# Fitting an antibody to a DUF4397 domain

A protein surface that mixes aromatic rings with acidic and basic side chains poses an awkward problem. A binder has to cover the rings, yet any charge it brings to pair with one neighbor may repel another. This site, on a DUF4397 domain-containing protein from Eubacteriales, presented that mixture to an antibody Fv. All structures here were computed rather than measured, and each outcome reflects how a structure prediction model rated the interface.

Target sequence: MLLPGNVFPITTARVRFYNAAVREPVQIYVNDRLVVSNLDFLNFTRFYNVAPGRYRITVYRSSNLRTPLVDTWMNFLQNNSYTVTLAGSGSNFWLESMAF

Starting antibody: VH: QVQLVQSGAEVKKPGASVKVSCKGSGYTFTDHRIHWVRQAPGQRLEWIGEIHPRPGSTKYNQKFKGRVTLTVDISASTAYMELSSLRSEDTAVYYCAREGSGGIRSALEIWGQGTLVTVSS VL: DVVMTQSPLSLPVTPGEPASISCRSSQSLVDSNGYNALNWYLQKPGQSPQLLIYGASNRASGVPDRFSGSGSGTDFTLKISRVEAEDVGVYYCMQDLDYPPTFGQGTKVEIK

Predicted starting complex, target first:
Amino acid sequence: MLLPGNVFPITTARVRFYNAAVREPVQIYVNDRLVVSNLDFLNFTRFYNVAPGRYRITVYRSSNLRTPLVDTWMNFLQNNSYTVTLAGSGSNFWLESMAF
Amino acid sequence: QVQLVQSGAEVKKPGASVKVSCKGSGYTFTDHRIHWVRQAPGQRLEWIGEIHPRPGSTKYNQKFKGRVTLTVDISASTAYMELSSLRSEDTAVYYCAREGSGGIRSALEIWGQGTLVTVSS
Amino acid sequence: DVVMTQSPLSLPVTPGEPASISCRSSQSLVDSNGYNALNWYLQKPGQSPQLLIYGASNRASGVPDRFSGSGSGTDFTLKISRVEAEDVGVYYCMQDLDYPPTFGQGTKVEIK
């Protein structure tokens, strides 16, 4: 049980997702668990708090869950906030992270 | 206790199909990918494919593309591998295996007991 | 496909002595984050494979500390500091960087 006003901060990173490229909603899985069920074109999610470490990120078009657009690993360091941007066009998509 | 329990041994004739089941228990079925791997007598392990249960997405070894279909029944916590147009060289033990926890690249942490499929005239 | 080559293919050992198994890949197994996508499995006689080592050097849950993995890039080693009778079986390395994942030929460890 954590005490109120925890004196020793829990080590975290903060991650949000941005759909900059896919003109339909996408689903985003983090370590194979569904985290973002419907991210529309040009929309951001809220920030999620995560433990620092390696994460498998898989993105699907909501209309096609058979083949991922992106299936990659990303590393999130403690005390950073990240925007993970879905970028690309046509048949070539990727994720870019930007730390603040 | 996490486990994967597979269906029993099968004997098939060339040209037939086989469907092997793999029931997971002791964990959240939709949180882990299921892989299929086979081992012919005296040969190394050979990867067949994987399925990501919640979306149902699959990846296949190109060697088997067109003959293998991976599916899941989430409500039954069960994965299936169907292999069609069987040949004698498909005689092998077929394993299902679950990826490890914690976002570690596809290390196969939990294995089913294996299913012997024998293809003979 | 990435070719995985193990040596030796047969390794007779005396109980209590160390053992070492080499695995070499036809291309680097280091991903863009510096992770080595190399795993080790043991298949005991009549059993399914069991995971020993992932990411070249991390022991899987429940694996005794006499097992250790090392290496990076294309050259990897599994070591058993003191072989016990229960360690007999066939050891496989596996790469999971590129599709399809591929396995080595196996190294049969047996008591001499």

Antibody residues are labeled HC (heavy chain) or LC (light chain), and unlabeled residues belong to the target. Numbering is sequential along each chain. Each variant was made from the best design so far, called the parent.

## Isoleucine in place of HC Gly103

HC Gly103, in CDR-H3, only grazed the target's Asn31, Arg54 and Trp73. With isoleucine there, the complex was predicted to be far looser than with the parent. No reliable binding pose emerged, perhaps because the loop needed glycine's small size or flexibility.

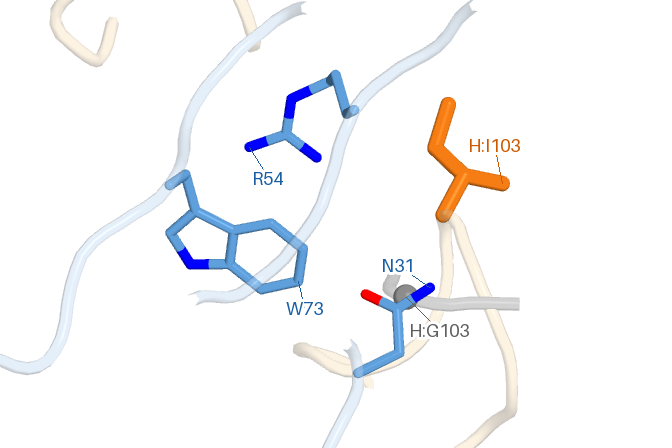
Isoleucine (orange) in place of HC Gly103 (gray), overlaid on the parent's pose, with target Asn31, Arg54 and Trp73 in blue. In every panel, a dashed line is a polar contact in that particular model; the text counts only contacts that most of the models share.

## Leucine in place of HC Pro55

HC Pro55, in CDR-H2, rested against a hydrophobic patch formed by Tyr29, Tyr60 and Leu65. In simulations, the leucine variant was predicted to bind far less favorably than the parent and could not be placed with confidence. Leucine is also nonpolar, so proline's compact shape or backbone constraint probably mattered.

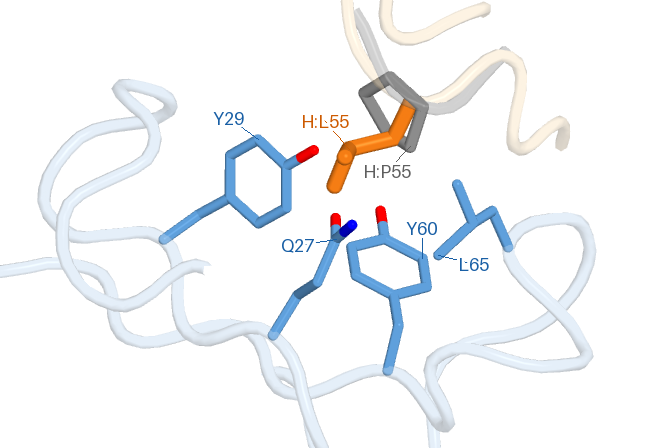
Leucine in place of HC Pro55, overlaid on the parent's pose near target Gln27, Tyr29, Tyr60 and Leu65.

## Aspartate in place of HC His52 and LC Tyr35, glutamate in place of HC Arg105

HC His52 lay against Tyr29, Asp32 and Tyr60, hydrogen bonding to Tyr60 and the Asp32 backbone. HC Arg105 touched Trp73, and LC Tyr35 leaned on the target's Arg54. Given all three mutations, the antibody was expected to bind much less strongly. Its pose became uncertain. A new carboxylate beside Asp32 may have been repelled, but no single mutation could be blamed.

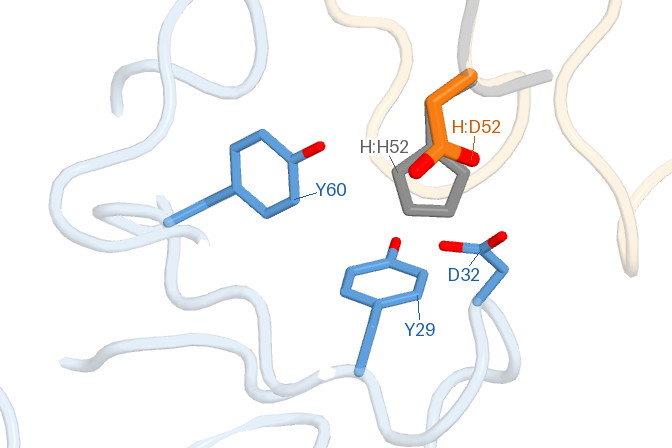
Aspartate in place of HC His52, overlaid on the parent's pose near target Tyr29, Asp32 and Tyr60.

## Glutamine in place of LC Asp31

LC Asp31, in CDR-L1, formed a salt bridge with the target's Arg54. Under the mutation to glutamine, predicted affinity fell sharply, and no dependable pose remained. Glutamine can hydrogen bond but is neutral, which suggested that the charge was important.

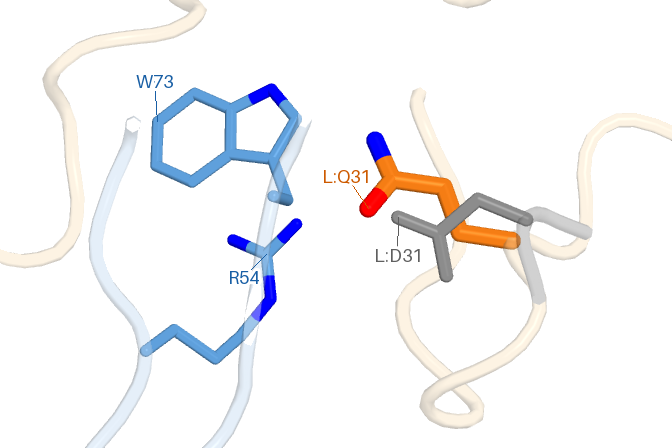
Glutamine in place of LC Asp31, overlaid on the parent's pose near target Arg54 and Trp73.

## Leucine in place of HC Ser57

HC Ser57, in CDR-H2, hydrogen bonded to Tyr60 and nestled against that ring and Arg66. The prediction flagged leucine as probably far looser than the parent. The modelled arrangement was unreliable, plausibly because leucine added bulk and removed the hydrogen bond.

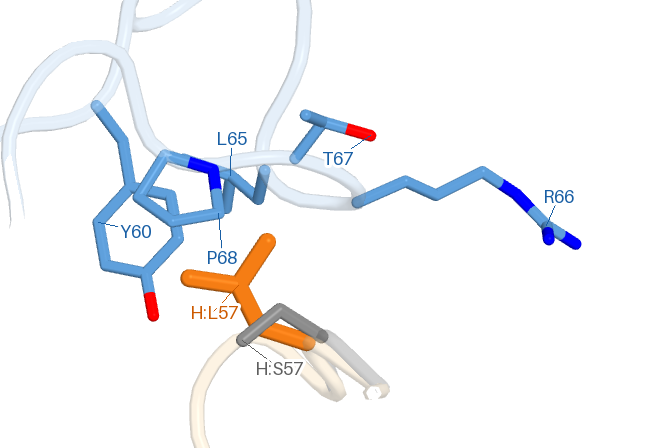
Leucine in place of HC Ser57, overlaid on the parent's pose near target Tyr60 and Leu65 through Pro68.

## Asparagine in place of HC Ser57

Asparagine put a polar amide where serine's hydroxyl had met Tyr60. The resulting complex was predicted to be much looser than with the parent, and it had no well-defined pose. Polarity alone was apparently insufficient here.

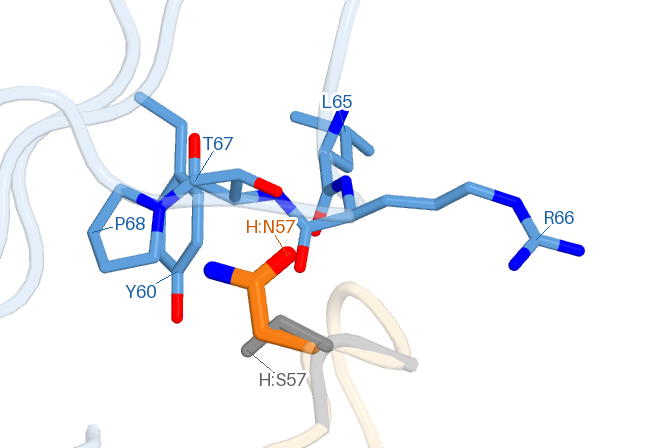
Asparagine in place of HC Ser57, overlaid on the parent's pose near target Tyr60 and Leu65 through Pro68.

## Threonine in place of HC Glu99

HC Glu99, in CDR-H3, made a salt bridge with Arg56 while sitting near the like charge of Asp32. In simulations, the threonine variant was predicted to bind more favorably, and it became the parent. Threonine gave up the salt bridge and only brushed Asp32, so relief from repulsion probably outweighed the lost attraction.

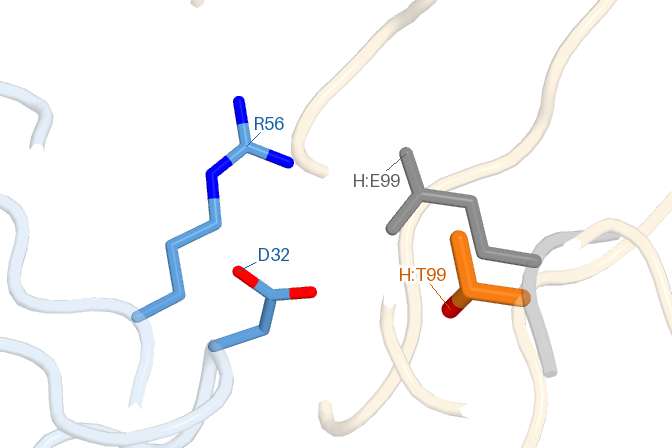
Threonine in place of HC Glu99, with target Asp32 and Arg56.

## Tyrosine in place of HC Ser57, aspartate in place of HC Gly103, glycine in place of HC Arg105

In the new parent, HC Ser57 still met Tyr60 and Arg66, while HC Gly103 had no lasting contact. HC Arg105 touched Asn31 and Trp73, hydrogen bonded to the Asn31 backbone and paired with Asp32. With these mutations, the antibody was expected to bind far less strongly. No trustworthy pose was found. Two of the positions had already resisted larger side chains, but the effects could not be separated.

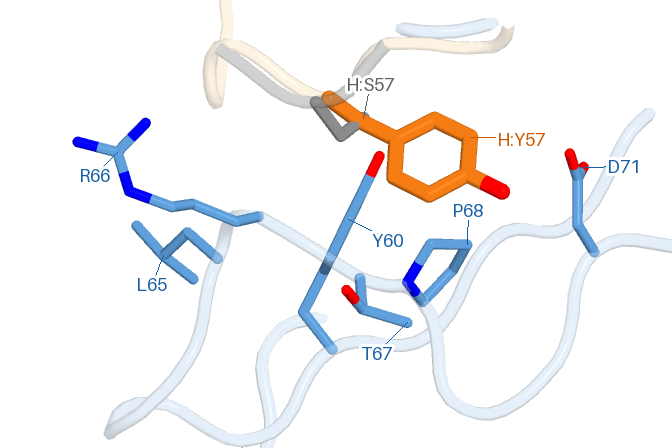
Tyrosine in place of HC Ser57, overlaid on the parent's pose near target Tyr60, Leu65 through Pro68, and Asp71.

## Tyrosine in place of LC Pro101

LC Pro101, in CDR-L3, made no consistent contact with the target. Under the mutation to tyrosine, computed affinity rose, and this variant became the parent. Tyrosine did not engage the target either. Elsewhere, HC Arg105 left Asn31 and approached the like charge of target Arg54, while HC Ser106 lost contact with Trp73. These shifts did not explain the gain, which may have been indirect.

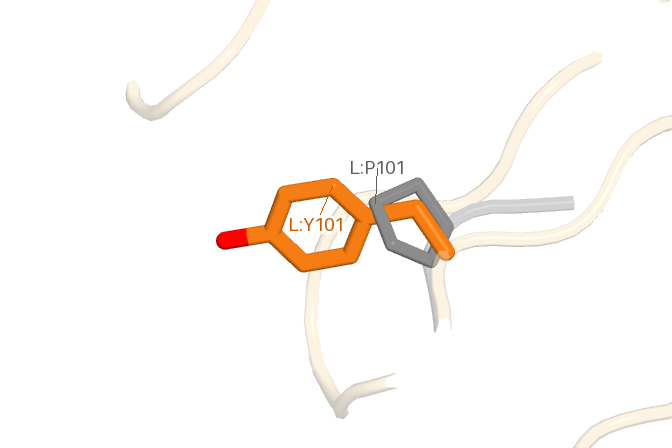
Tyrosine in place of LC Pro101, with no target residue close enough to draw.

## Glycine in place of HC Arg54

HC Arg54, in CDR-H2, lay against Tyr29. Glycine was flagged as probably indistinguishable from the parent in predicted binding, and it was not kept. It scarcely reached Tyr29, and HC Asp31 lost its salt bridge with target Arg33. Neither interaction seemed essential in this parent.

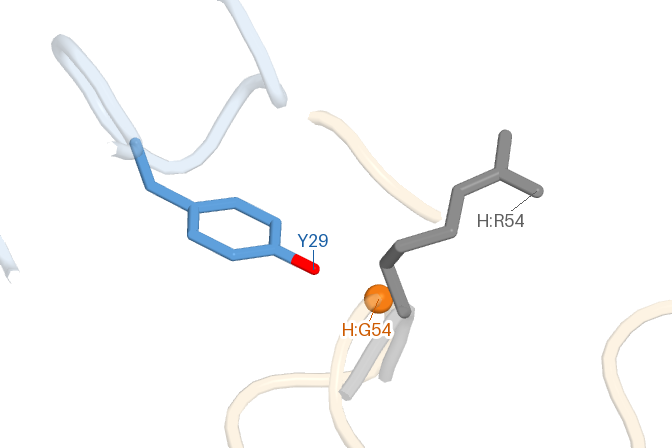
Glycine in place of HC Arg54, with target Tyr29.

## Tyrosine in place of HC Arg54

Tyrosine brought an aromatic ring to where arginine had touched Tyr29. The complex was predicted to be far looser than with the parent, and its geometry was left uncertain. Since glycine had been tolerated, poor accommodation of the ring was a likelier cause than the loss of arginine.

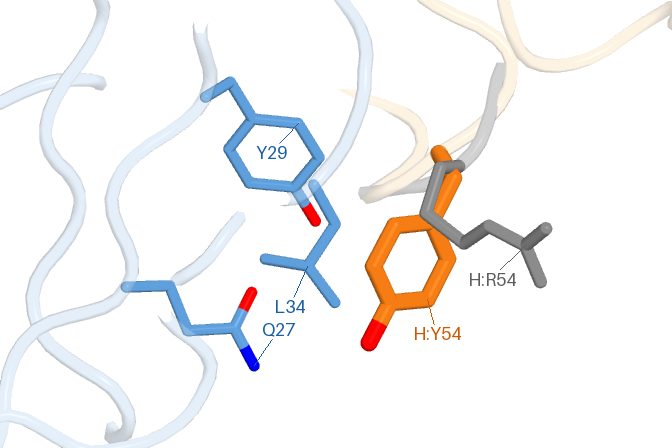
Tyrosine in place of HC Arg54, overlaid on the parent's pose near target Gln27, Tyr29 and Leu34.

## Valine in place of HC Arg54

Valine put a short, branched side chain at the same contact with Tyr29. In simulations, this variant was predicted to bind less favorably than the parent. Valine only skimmed Tyr29 and Asp32. Glycine had also lost packing, so the penalty may have come from branching close to the backbone.

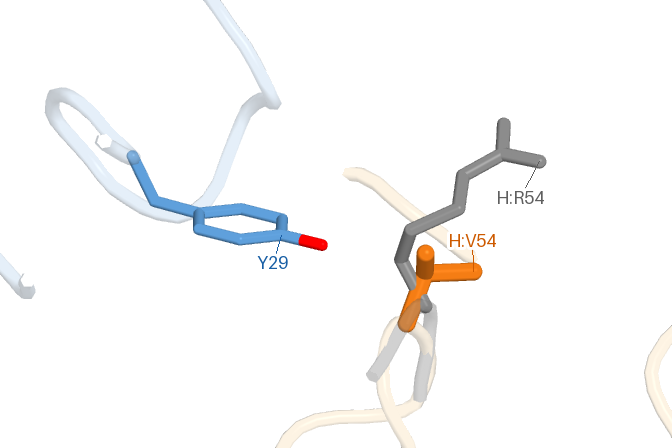
Valine in place of HC Arg54, with target Tyr29.

## Aspartate in place of HC Glu50

HC Glu50, in CDR-H2, formed a salt bridge with Arg56. With aspartate there, the antibody was expected to bind less strongly. Aspartate made no lasting target contact, probably because it was too short. The salt bridges from HC Asp31 to target Arg33 and from HC Arg33 to Asp71 also disappeared, and HC Ser57 switched its hydrogen bond from Tyr60 to the Arg66 backbone.

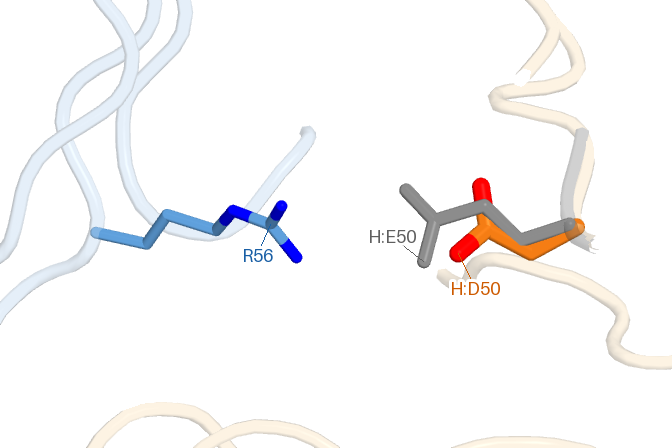
Aspartate in place of HC Glu50, with target Arg56.

## Valine in place of HC Pro53, aspartate in place of HC Ser57, alanine in place of HC Arg105

HC Pro53 had no regular target partner, HC Ser57 met Tyr60 and Arg66, and HC Arg105 touched Trp73 near the target's Arg54. Under the three mutations, predicted affinity moved upward, and the variant became the parent.

HC Val53 stayed off the target, while HC Asp57 preserved serine's packing and its hydrogen bond to Tyr60. HC Ala105 settled against Asn31, the HC Gly102 backbone hydrogen bonded to that residue, and HC Ser106 regained Trp73. HC Arg33 lost its salt bridge with Asp71. Removing a positive charge near target Arg54 and adding a negative one near Arg66 may both have helped, but none of these mutations was tested alone.

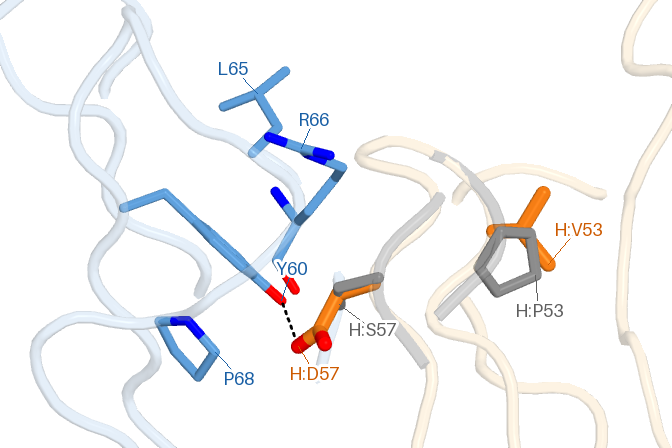
Aspartate in place of HC Ser57 and valine in place of HC Pro53, with target Tyr60, Leu65, Arg66 and Pro68.

## Valine in place of HC Arg54, in the new parent

HC Arg54 now rested against both Tyr29 and Leu34. The prediction flagged valine as probably much looser than the parent. Valine kept only the Tyr29 contact, while HC His52 lost its packing with Tyr60 and HC Asp57 its packing with Arg66. The branched residue may have disturbed how the whole loop was seated.

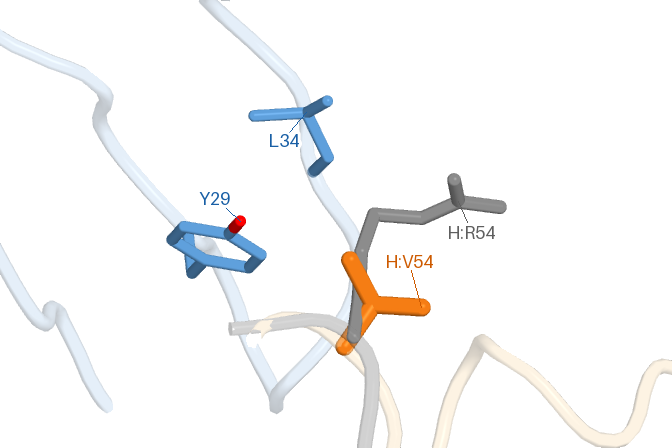
Valine in place of HC Arg54, with target Tyr29 and Leu34.

## The resulting antibody

The best design carried valine in place of HC Pro53, aspartate in place of HC Ser57, threonine in place of HC Glu99, alanine in place of HC Arg105 and tyrosine in place of LC Pro101. It was predicted to bind far better than the starting antibody, with a confidently modelled interface.

Final sequence: VH: QVQLVQSGAEVKKPGASVKVSCKGSGYTFTDHRIHWVRQAPGQRLEWIGEIHVRPGDTKYNQKFKGRVTLTVDISASTAYMELSSLRSEDTAVYYCARTGSGGIASALEIWGQGTLVTVSS VL: DVVMTQSPLSLPVTPGEPASISCRSSQSLVDSNGYNALNWYLQKPGQSPQLLIYGASNRASGVPDRFSGSGSGTDFTLKISRVEAEDVGVYYCMQDLDYPYTFGQGTKVEIK

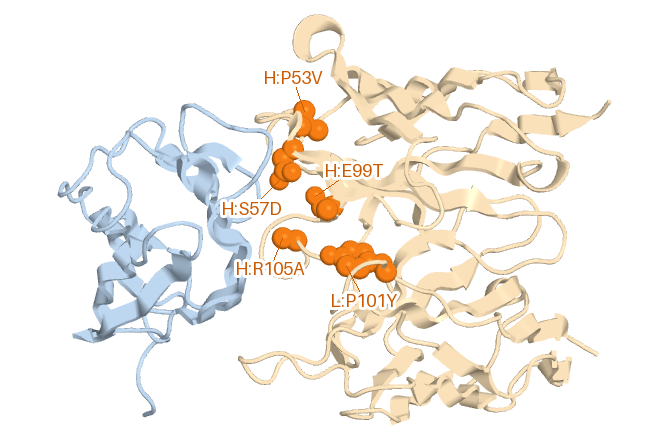
The final complex, with the target in pale blue, the antibody in pale orange and the mutated side chains as orange spheres.

## What this target wants

The predictions favored a close fit of CDR-H2 around Tyr29 and Tyr60, with a hydrogen-bonding ring at HC His52 and a compact proline at HC 55. HC 57 suited serine or, alongside other mutations, aspartate, whereas leucine and asparagine fared badly. HC 54 accepted flexible arginine or glycine, but not valine or tyrosine.

They also favored carefully placed charges. LC Asp31 paired with target Arg54, against which LC Tyr35 rested. HC Arg33 paired with Asp32 and hydrogen bonded to Thr58, and LC Tyr99 hydrogen bonded to Arg56. Neutralizing LC Asp31 or shortening HC Glu50 was costly, although the latter's salt bridge was absent from the final interface.

In CDR-H3, the predictions favored small, neutral residues: threonine at HC 99, glycine at HC 103 and, as part of a combination, alanine at HC 105. That loop could then meet Asn31 and Trp73 while avoiding an acid beside the target's Asp32 or a base beside its Arg54.